# An antibody Fv against ribosomal protein uL22

Our target was the bacterial large ribosomal subunit protein uL22: MAETKTGTQASMRFLRIAPRKIRLVAEMVRGKNVEEALNILRFTRKRSARHLTKLIKSAVANADQKGGVNVDRLYVGRLLVDGGPTLKRWRPRAMGRATPVRRRVSHITVVLEQRS

The starting heavy (HC) and light (LC) chains, each numbered sequentially, were: VH: QVQLVQSGAEVKKTGSSVKVSCKASGYNFNSYTIHWVRQAPGQALEWMGHFNLEFDTIKYNDKFKGRVTLTVDRSMSTAYMELSSLRSEDTAMYYCKTGEIGPQYWGQGTMVTVSS VL: DIVMTQSPDSLAVSLGERATINCKSSQSIYLSILEKDLLTWYQQKPGQPPKLLIYWASSRGSGVPDRFSGSGSGTDFTLTISSLQAEDVAVYYCQNPYKLRITFGQGTKVEIK

Predicted starting complex, target first:
Amino acid sequence: MAETKTGTQASMRFLRIAPRKIRLVAEMVRGKNVEEALNILRFTRKRSARHLTKLIKSAVANADQKGGVNVDRLYVGRLLVDGGPTLKRWRPRAMGRATPVRRRVSHITVVLEQRS
Amino acid sequence: QVQLVQSGAEVKKTGSSVKVSCKASGYNFNSYTIHWVRQAPGQALEWMGHFNLEFDTIKYNDKFKGRVTLTVDRSMSTAYMELSSLRSEDTAMYYCKTGEIGPQYWGQGTMVTVSS
Amino acid sequence: DIVMTQSPDSLAVSLGERATINCKSSQSIYLSILEKDLLTWYQQKPGQPPKLLIYWASSRGSGVPDRFSGSGSGTDFTLTISSLQAEDVAVYYCQNPYKLRITFGQGTKVEIK
């Protein structure tokens, strides 16, 4: 009865935010020390900032559960933002028409690494 | 089913070395830290060091003054702890264990007896 | 290093009564990123390796009866056994897995009065 694979990574799937919007915030924190990344996200007023904060904290918790990790030396090594299925919706318009609206879904994976 | 199986009991003379093995099965050996903990008869637990297989890093308890060497064989899913320059006070039960939090798995222990 | 000091060294408690074990760390073991105190409690019965009881100061490990609870914060922590059972006779250890080094308390022996 081994734990499910947990590690230096954490994932969030089917997030209802477009991948492009998430990538803009992801660039701000990629390569940063975890503490610095969380401070950047704390003062970022984008919806994805809260989700990335939760994701990074979840990855830190996973690393802590495995033991033998110095949290001060963890940094955001990889931050992967993938597009998921596009959800189709309809937006009502005048004169009985409707136009399709595509709602994008994202999958995010953070991988923490440790500086030597 | 997760198992950590340690090598058998050892009787050693002062000044010699002992190498205890810990063979892991039932989980992803490369994703978890292996810790080594010892306990002298009637005494408290004492952490000796760990090998973080995910980050490939090692940390030793400085109290052993460089006498402990931790190694792994990833192909055999086996961790090793070698203690050199044995003293009578090194007589103890030596344990390997996985993880830090959540389900933990401990080896059965290896009794090492050191005599003059 | 962070020194973990337990009290008492031994404790005799009647069956069904409350047992309280204290653990004090020489410095804070609070990890702000996780908002958790990194304190672990172990139970060790004779001839057996230790068993995880509590992690993050107050979270029970898998399969641990709810009569075991952990509390405290900062440097002062408590393990409580609300109604002592015969199978709870053991030595209890607190442990600091805080980022720099793993250290154990000296242990508290719990016996039936």

Every structure and binding effect you'll meet here was computed, not measured.

## Around the target's Lys66 and the loop beyond

We began with HC S31R, which on this prediction would make binding no different. In CDR-H1, Ser31 had only grazed the target's Lys66. Arginine reached toward the target's Thr6 and Gly7 as well, but just as faintly, so the starting design remained our reference.

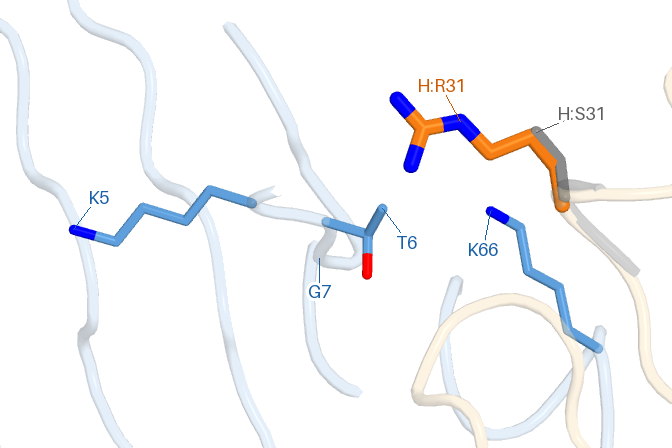
HC S31R near the target's Lys5, Thr6, Gly7 and Lys66, with the old side chain gray, the new one orange and target residues blue. These views use one predicted model apiece and draw its polar contacts as dashes; the description keeps to bonds found in a majority of the models.

For the HC G99S + HC I101R + LC L31N variant, we'd expect binding to be stronger, and it became the reference. In CDR-H3, Ile101 had rested against the target's Asp64 and Gln65. Arginine kept that packing and added a salt bridge to Asp64. In CDR-L1, Asn31 traded leucine's contact with the target's Val71 for a hydrogen bond to Asp72, while HC Ser99 stayed as marginal as the glycine. Giving those aspartates polar partners plausibly helped, but we couldn't credit any one mutation.

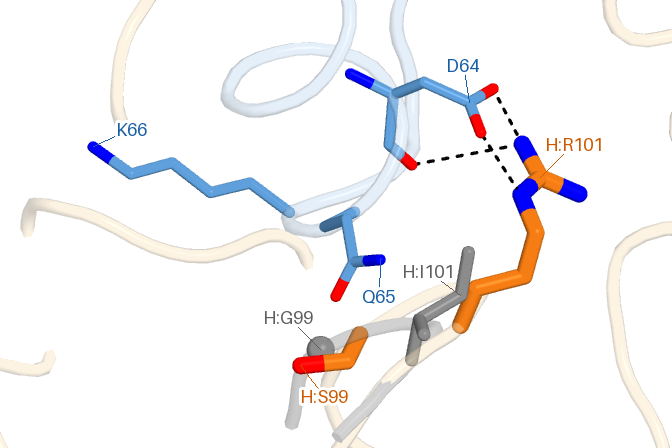
HC I101R and HC G99S beside the target's Asp64, Gln65 and Lys66.

The HC H50E variant showed poorer predicted binding. His50, in CDR-H2, had lain against the target's Gly68, which glutamate hardly reached, and LC Leu100 lost its contact there too. A glycine leaves the backbone exposed, and a flat ring probably covered it better than a flexible, charged side chain.

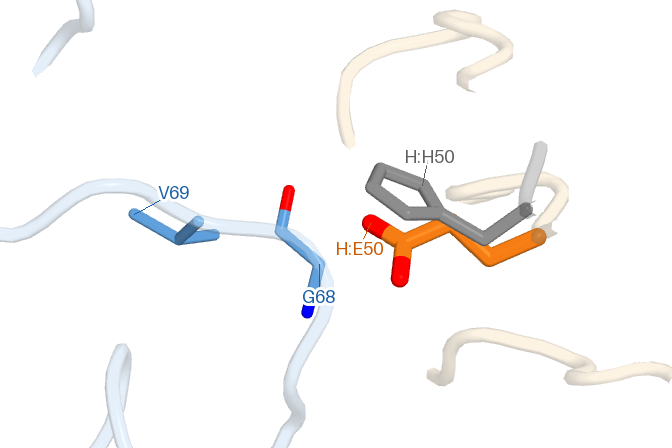
HC H50E next to the target's Gly68 and Val69.

On this prediction, HC S99N + LC L34I + LC E35S would leave binding about where it was. HC Asn99 settled against the target's Lys66. LC Ile34 kept leucine's contacts with the target's Asp64 and Val71 but lost Val60 and Ala61, and LC Ser35 gave up the salt bridge to Lys57. New hydrogen bonds to the target's backbone may have offset those losses. The reference stood.

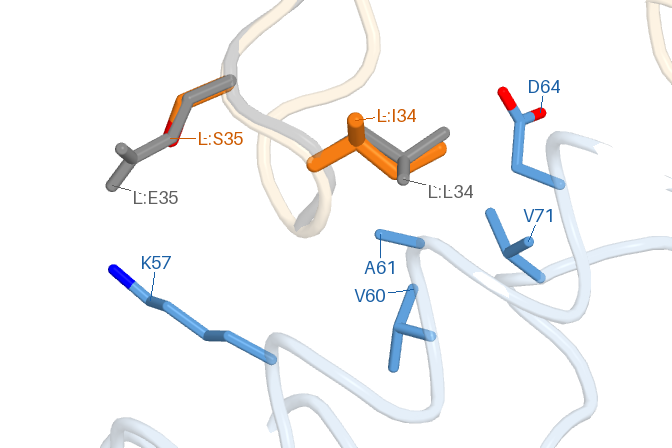
LC L34I and LC E35S facing the target's Lys57, Val60, Ala61, Asp64 and Val71.

For HC S31N + HC S99N + LC Y98N, we'd expect binding on par with the reference's. HC Asn31 made a backbone hydrogen bond to the target's Lys66, and HC Asn99 again packed on that lysine. In CDR-L3, Asn98 lost tyrosine's faint touch on the target's Asp72. So extra contact around Lys66 brought no net gain in this combination.

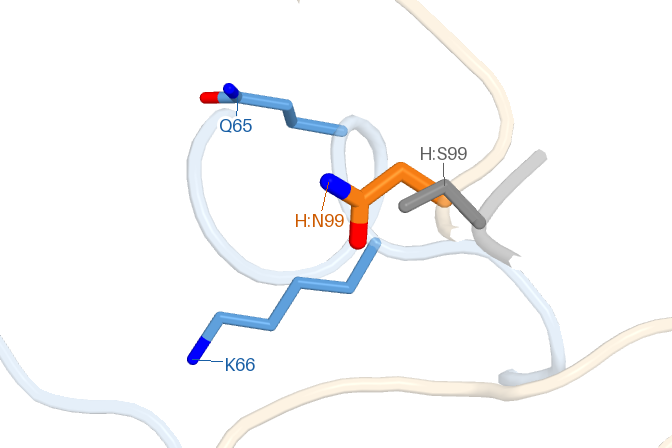
HC S99N beside the target's Gln65 and Lys66.

## CDR-H2 and its partners

The HC F55D variant showed essentially unchanged predicted binding. Phe55 had spread over the target's Gly7, Val69, Glu113 and Gln114, whereas aspartate just brushed Gln114. The contacts don't explain why losing so much packing cost so little, so we kept the reference and a doubt about how much that ring contributed.

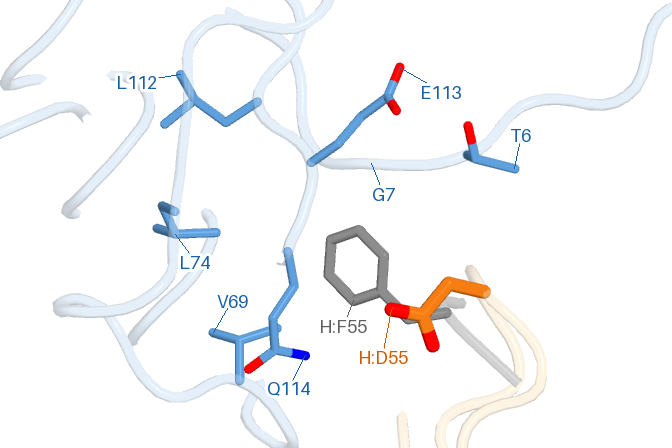
HC F55D near the target's Gly7, Val69, Glu113 and Gln114.

On this prediction, HC N52D would make binding weaker. Asn52 had hydrogen-bonded to the backbone of the target's Gly68. Aspartate formed a salt bridge with the target's Lys66 instead, but the pose shifted, and HC Thr33 lost its hold on Gly67 and Gly68. An amide can donate a hydrogen bond and a carboxylate cannot, which may be why the grip on this loop slipped despite the new charge pair.

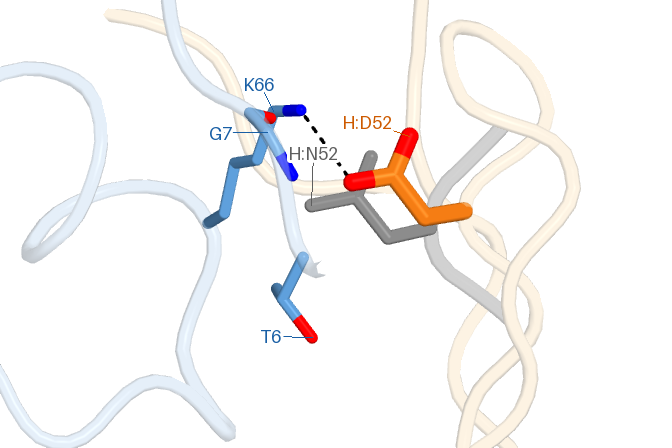
HC N52D near the target's Thr6, Gly7 and Lys66, with the old binder laid onto the new pose.

For HC T33Y + HC E54H + LC N31I, we'd expect far weaker binding than the reference's. No reliable complex emerged, so we could read only the old contacts. HC Thr33 had bonded to the target's Gly67 backbone, HC Glu54 to its Thr8 and Lys66, and LC Asn31 to its Asp72. Tyrosine may have crowded the glycine loop, and isoleucine's side chain cannot hydrogen-bond, but we couldn't separate the causes.

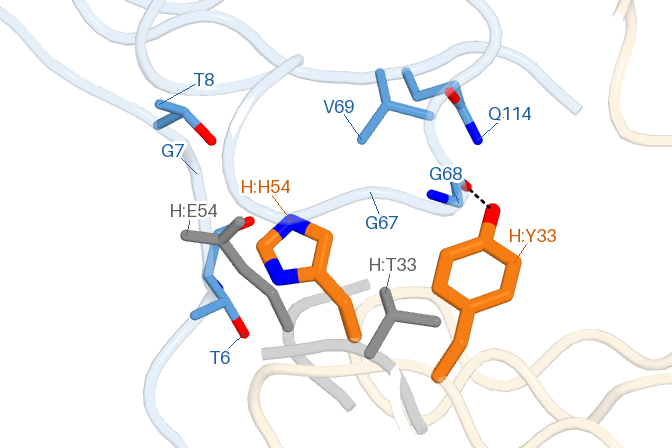
HC E54H and HC T33Y with the target's Thr6 to Thr8, Gly67 to Val69 and Gln114.

The HC E54Q + LC L34P + LC E35N variant showed far poorer predicted binding, and its placement was also too uncertain to interpret. It removed the charges that had paired with the target's Lys66 and Lys57. It also replaced LC Leu34, which had covered the target's Val60, Ala61, Asp64 and Val71. Proline might have distorted CDR-L1, though that was only a guess.

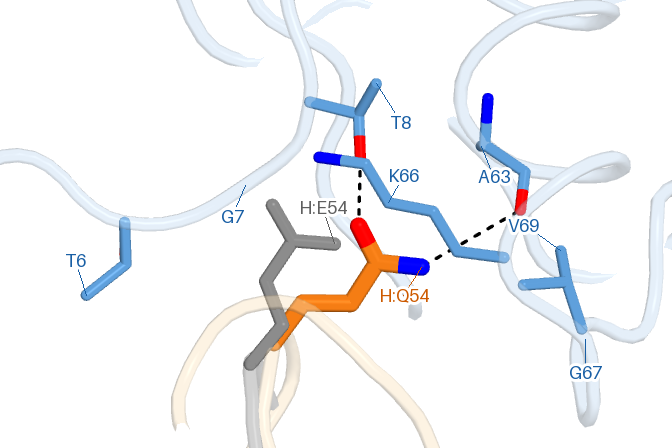
HC E54Q among the target's Thr6, Gly7, Thr8, Lys66, Gly67 and Val69.

## The CDR3 loops, CDR-L1 and their surroundings

On this prediction, HC G102A would make no real difference to binding. Neither glycine nor alanine made lasting contact with the target. CDR-H3 apparently had room for a methyl group here but no use for it, and Gly102 stayed.

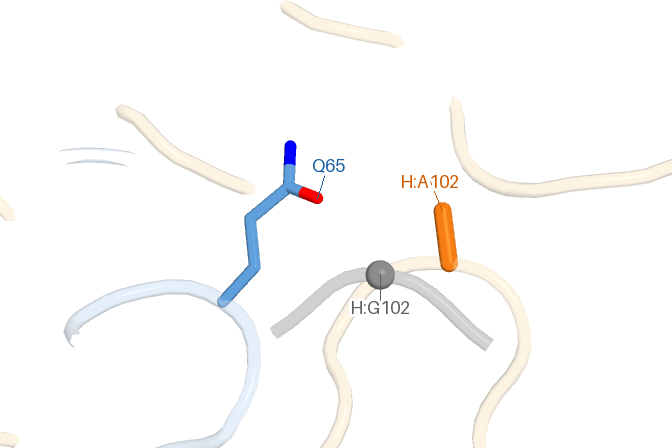
HC G102A near the target's Gln65.

For the LC I33W variant, we'd expect binding to be much weaker. Ile33 had nestled against the target's helical residues Val34, Glu35 and Val60. Tryptophan lay on the target's Glu35 and Leu38 instead. Look at its neighbors, too: LC Asn31 lost its bond to the target's Asp72, and LC Leu34 came off Val71. The bulky ring probably unseated this part of CDR-L1.

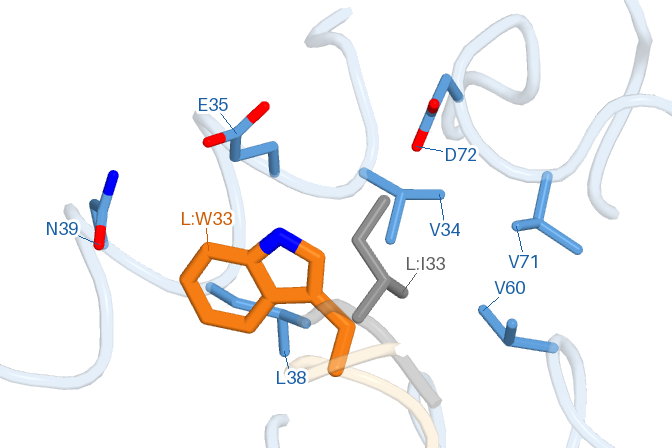
LC I33W against the target's Val34, Glu35, Leu38, Val60, Val71 and Asp72.

The HC T33S + HC F55I + HC T57V variant showed about the same predicted binding, so the reference held. Ser33 lost threonine's packing on the target's Gly68 but preserved the hydrogen bond to Gly67, suggesting that a small hydroxyl side chain was enough. Ile55 retained only the contact with the target's Gln114, and position 57 stayed peripheral. Once again, the phenylalanine looked dispensable.

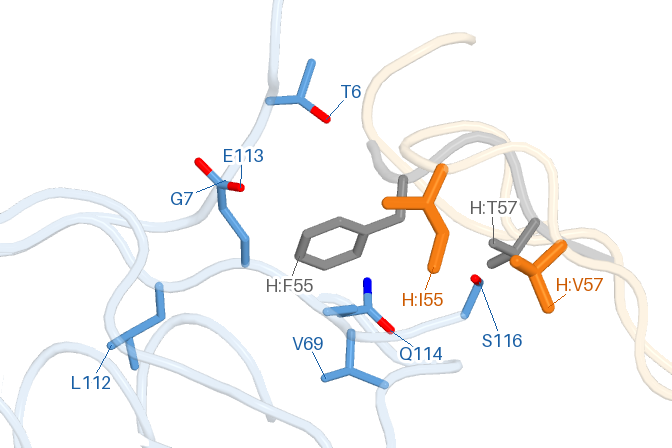
HC F55I and HC T57V near the target's Val69, Glu113, Gln114 and Ser116.

On this prediction, LC I33P would make binding far weaker. Proline touched the target's Val34 and Leu38 but let go of its Glu35 and Val60. Just as with tryptophan, the neighboring binder residues lost the target's Asp72 and Val71. Since a large ring and a small one did similar damage, we inferred that isoleucine's particular shape helped seat the loop.

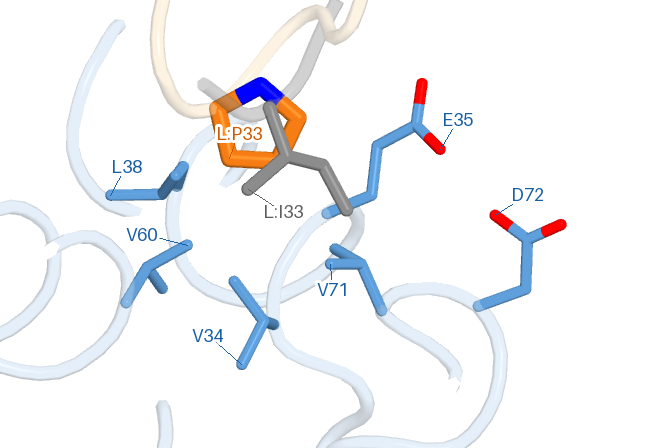
LC I33P against the target's Val34, Glu35, Leu38, Val60, Val71 and Asp72.

For the LC P97R variant, we'd expect stronger binding, and it became the new reference. Pro97, in CDR-L3, had made no stable contact with the target. Arginine reached the target's Asp64 and formed a salt bridge, while HC Thr33 and HC Glu100 gained hydrogen bonds to the target's backbone at Gln65, Lys66 and Gly68. This mutation stood alone, so it earned the credit, probably through both charge pairing and a closer fit of the heavy chain.

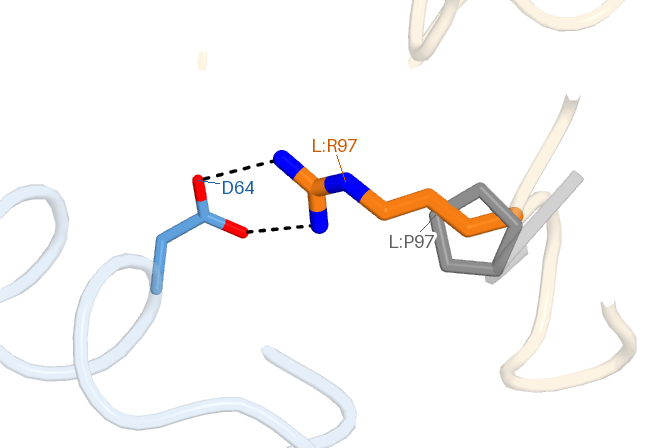
LC P97R beside the target's Asp64.

The HC E54K + LC E35P + LC L100T variant showed predicted binding much like that reference's, and was not carried forward. HC Lys54 packed on the target's Thr6 and put a like charge near Lys66, where glutamate had made a salt bridge. LC Pro35 lost the bridge to the target's Lys57, while LC Thr100 kept leucine's contacts with Gly68, Val69 and Asn70. Neither salt bridge seemed essential here, although new CDR-H3 contacts with the target's Gln65 may have compensated.

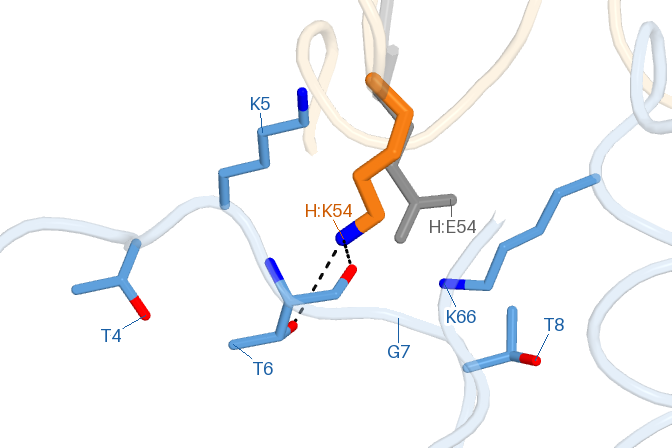
HC E54K near the target's Thr4 to Thr8 and Lys66.

## The whole interface

The best design carried HC G99S + HC I101R + LC L31N + LC P97R. Its predicted binding was far better than the starting design's, with moderate confidence in the modelled interface.

Its sequences were: VH: QVQLVQSGAEVKKTGSSVKVSCKASGYNFNSYTIHWVRQAPGQALEWMGHFNLEFDTIKYNDKFKGRVTLTVDRSMSTAYMELSSLRSEDTAMYYCKTSERGPQYWGQGTMVTVSS VL: DIVMTQSPDSLAVSLGERATINCKSSQSIYNSILEKDLLTWYQQKPGQPPKLLIYWASSRGSGVPDRFSGSGSGTDFTLTISSLQAEDVAVYYCQNRYKLRITFGQGTKVEIK

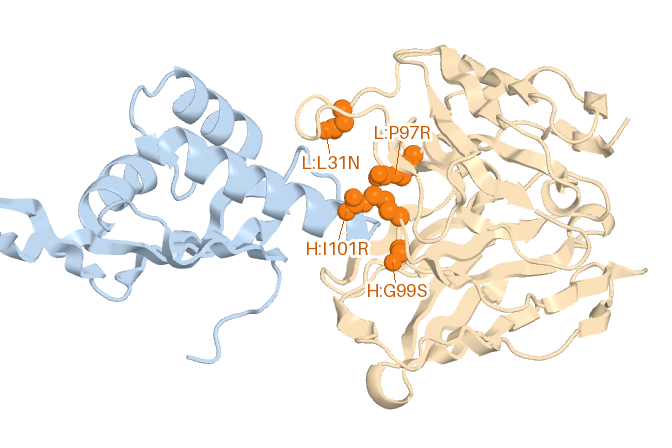
The final complex, with the target pale blue, the binder pale orange and the side chains that differ from the start as orange spheres.

So what did this target want? The predictions favored positive charge around its Asp64, supplied by arginines at LC 97 and HC 101, although only the former was tested alone. Along its Gly67–Gly68 loop, they favored a small hydroxyl side chain at HC 33, histidine at HC 50 and a neutral amide at HC 52. In CDR-L1, they favored isoleucine at LC 33, with an aliphatic neighbor at LC 34 on the target's Val71 and asparagine at LC 31 bonding to its Asp72.

They were more forgiving at HC 31, 55 and 102, and the salt bridges to the target's Lys57 and Lys66 appeared negotiable. What they argued against was an acid at HC 50 or 52, and tryptophan or proline at LC 33, each of which loosened contacts beyond the mutated position.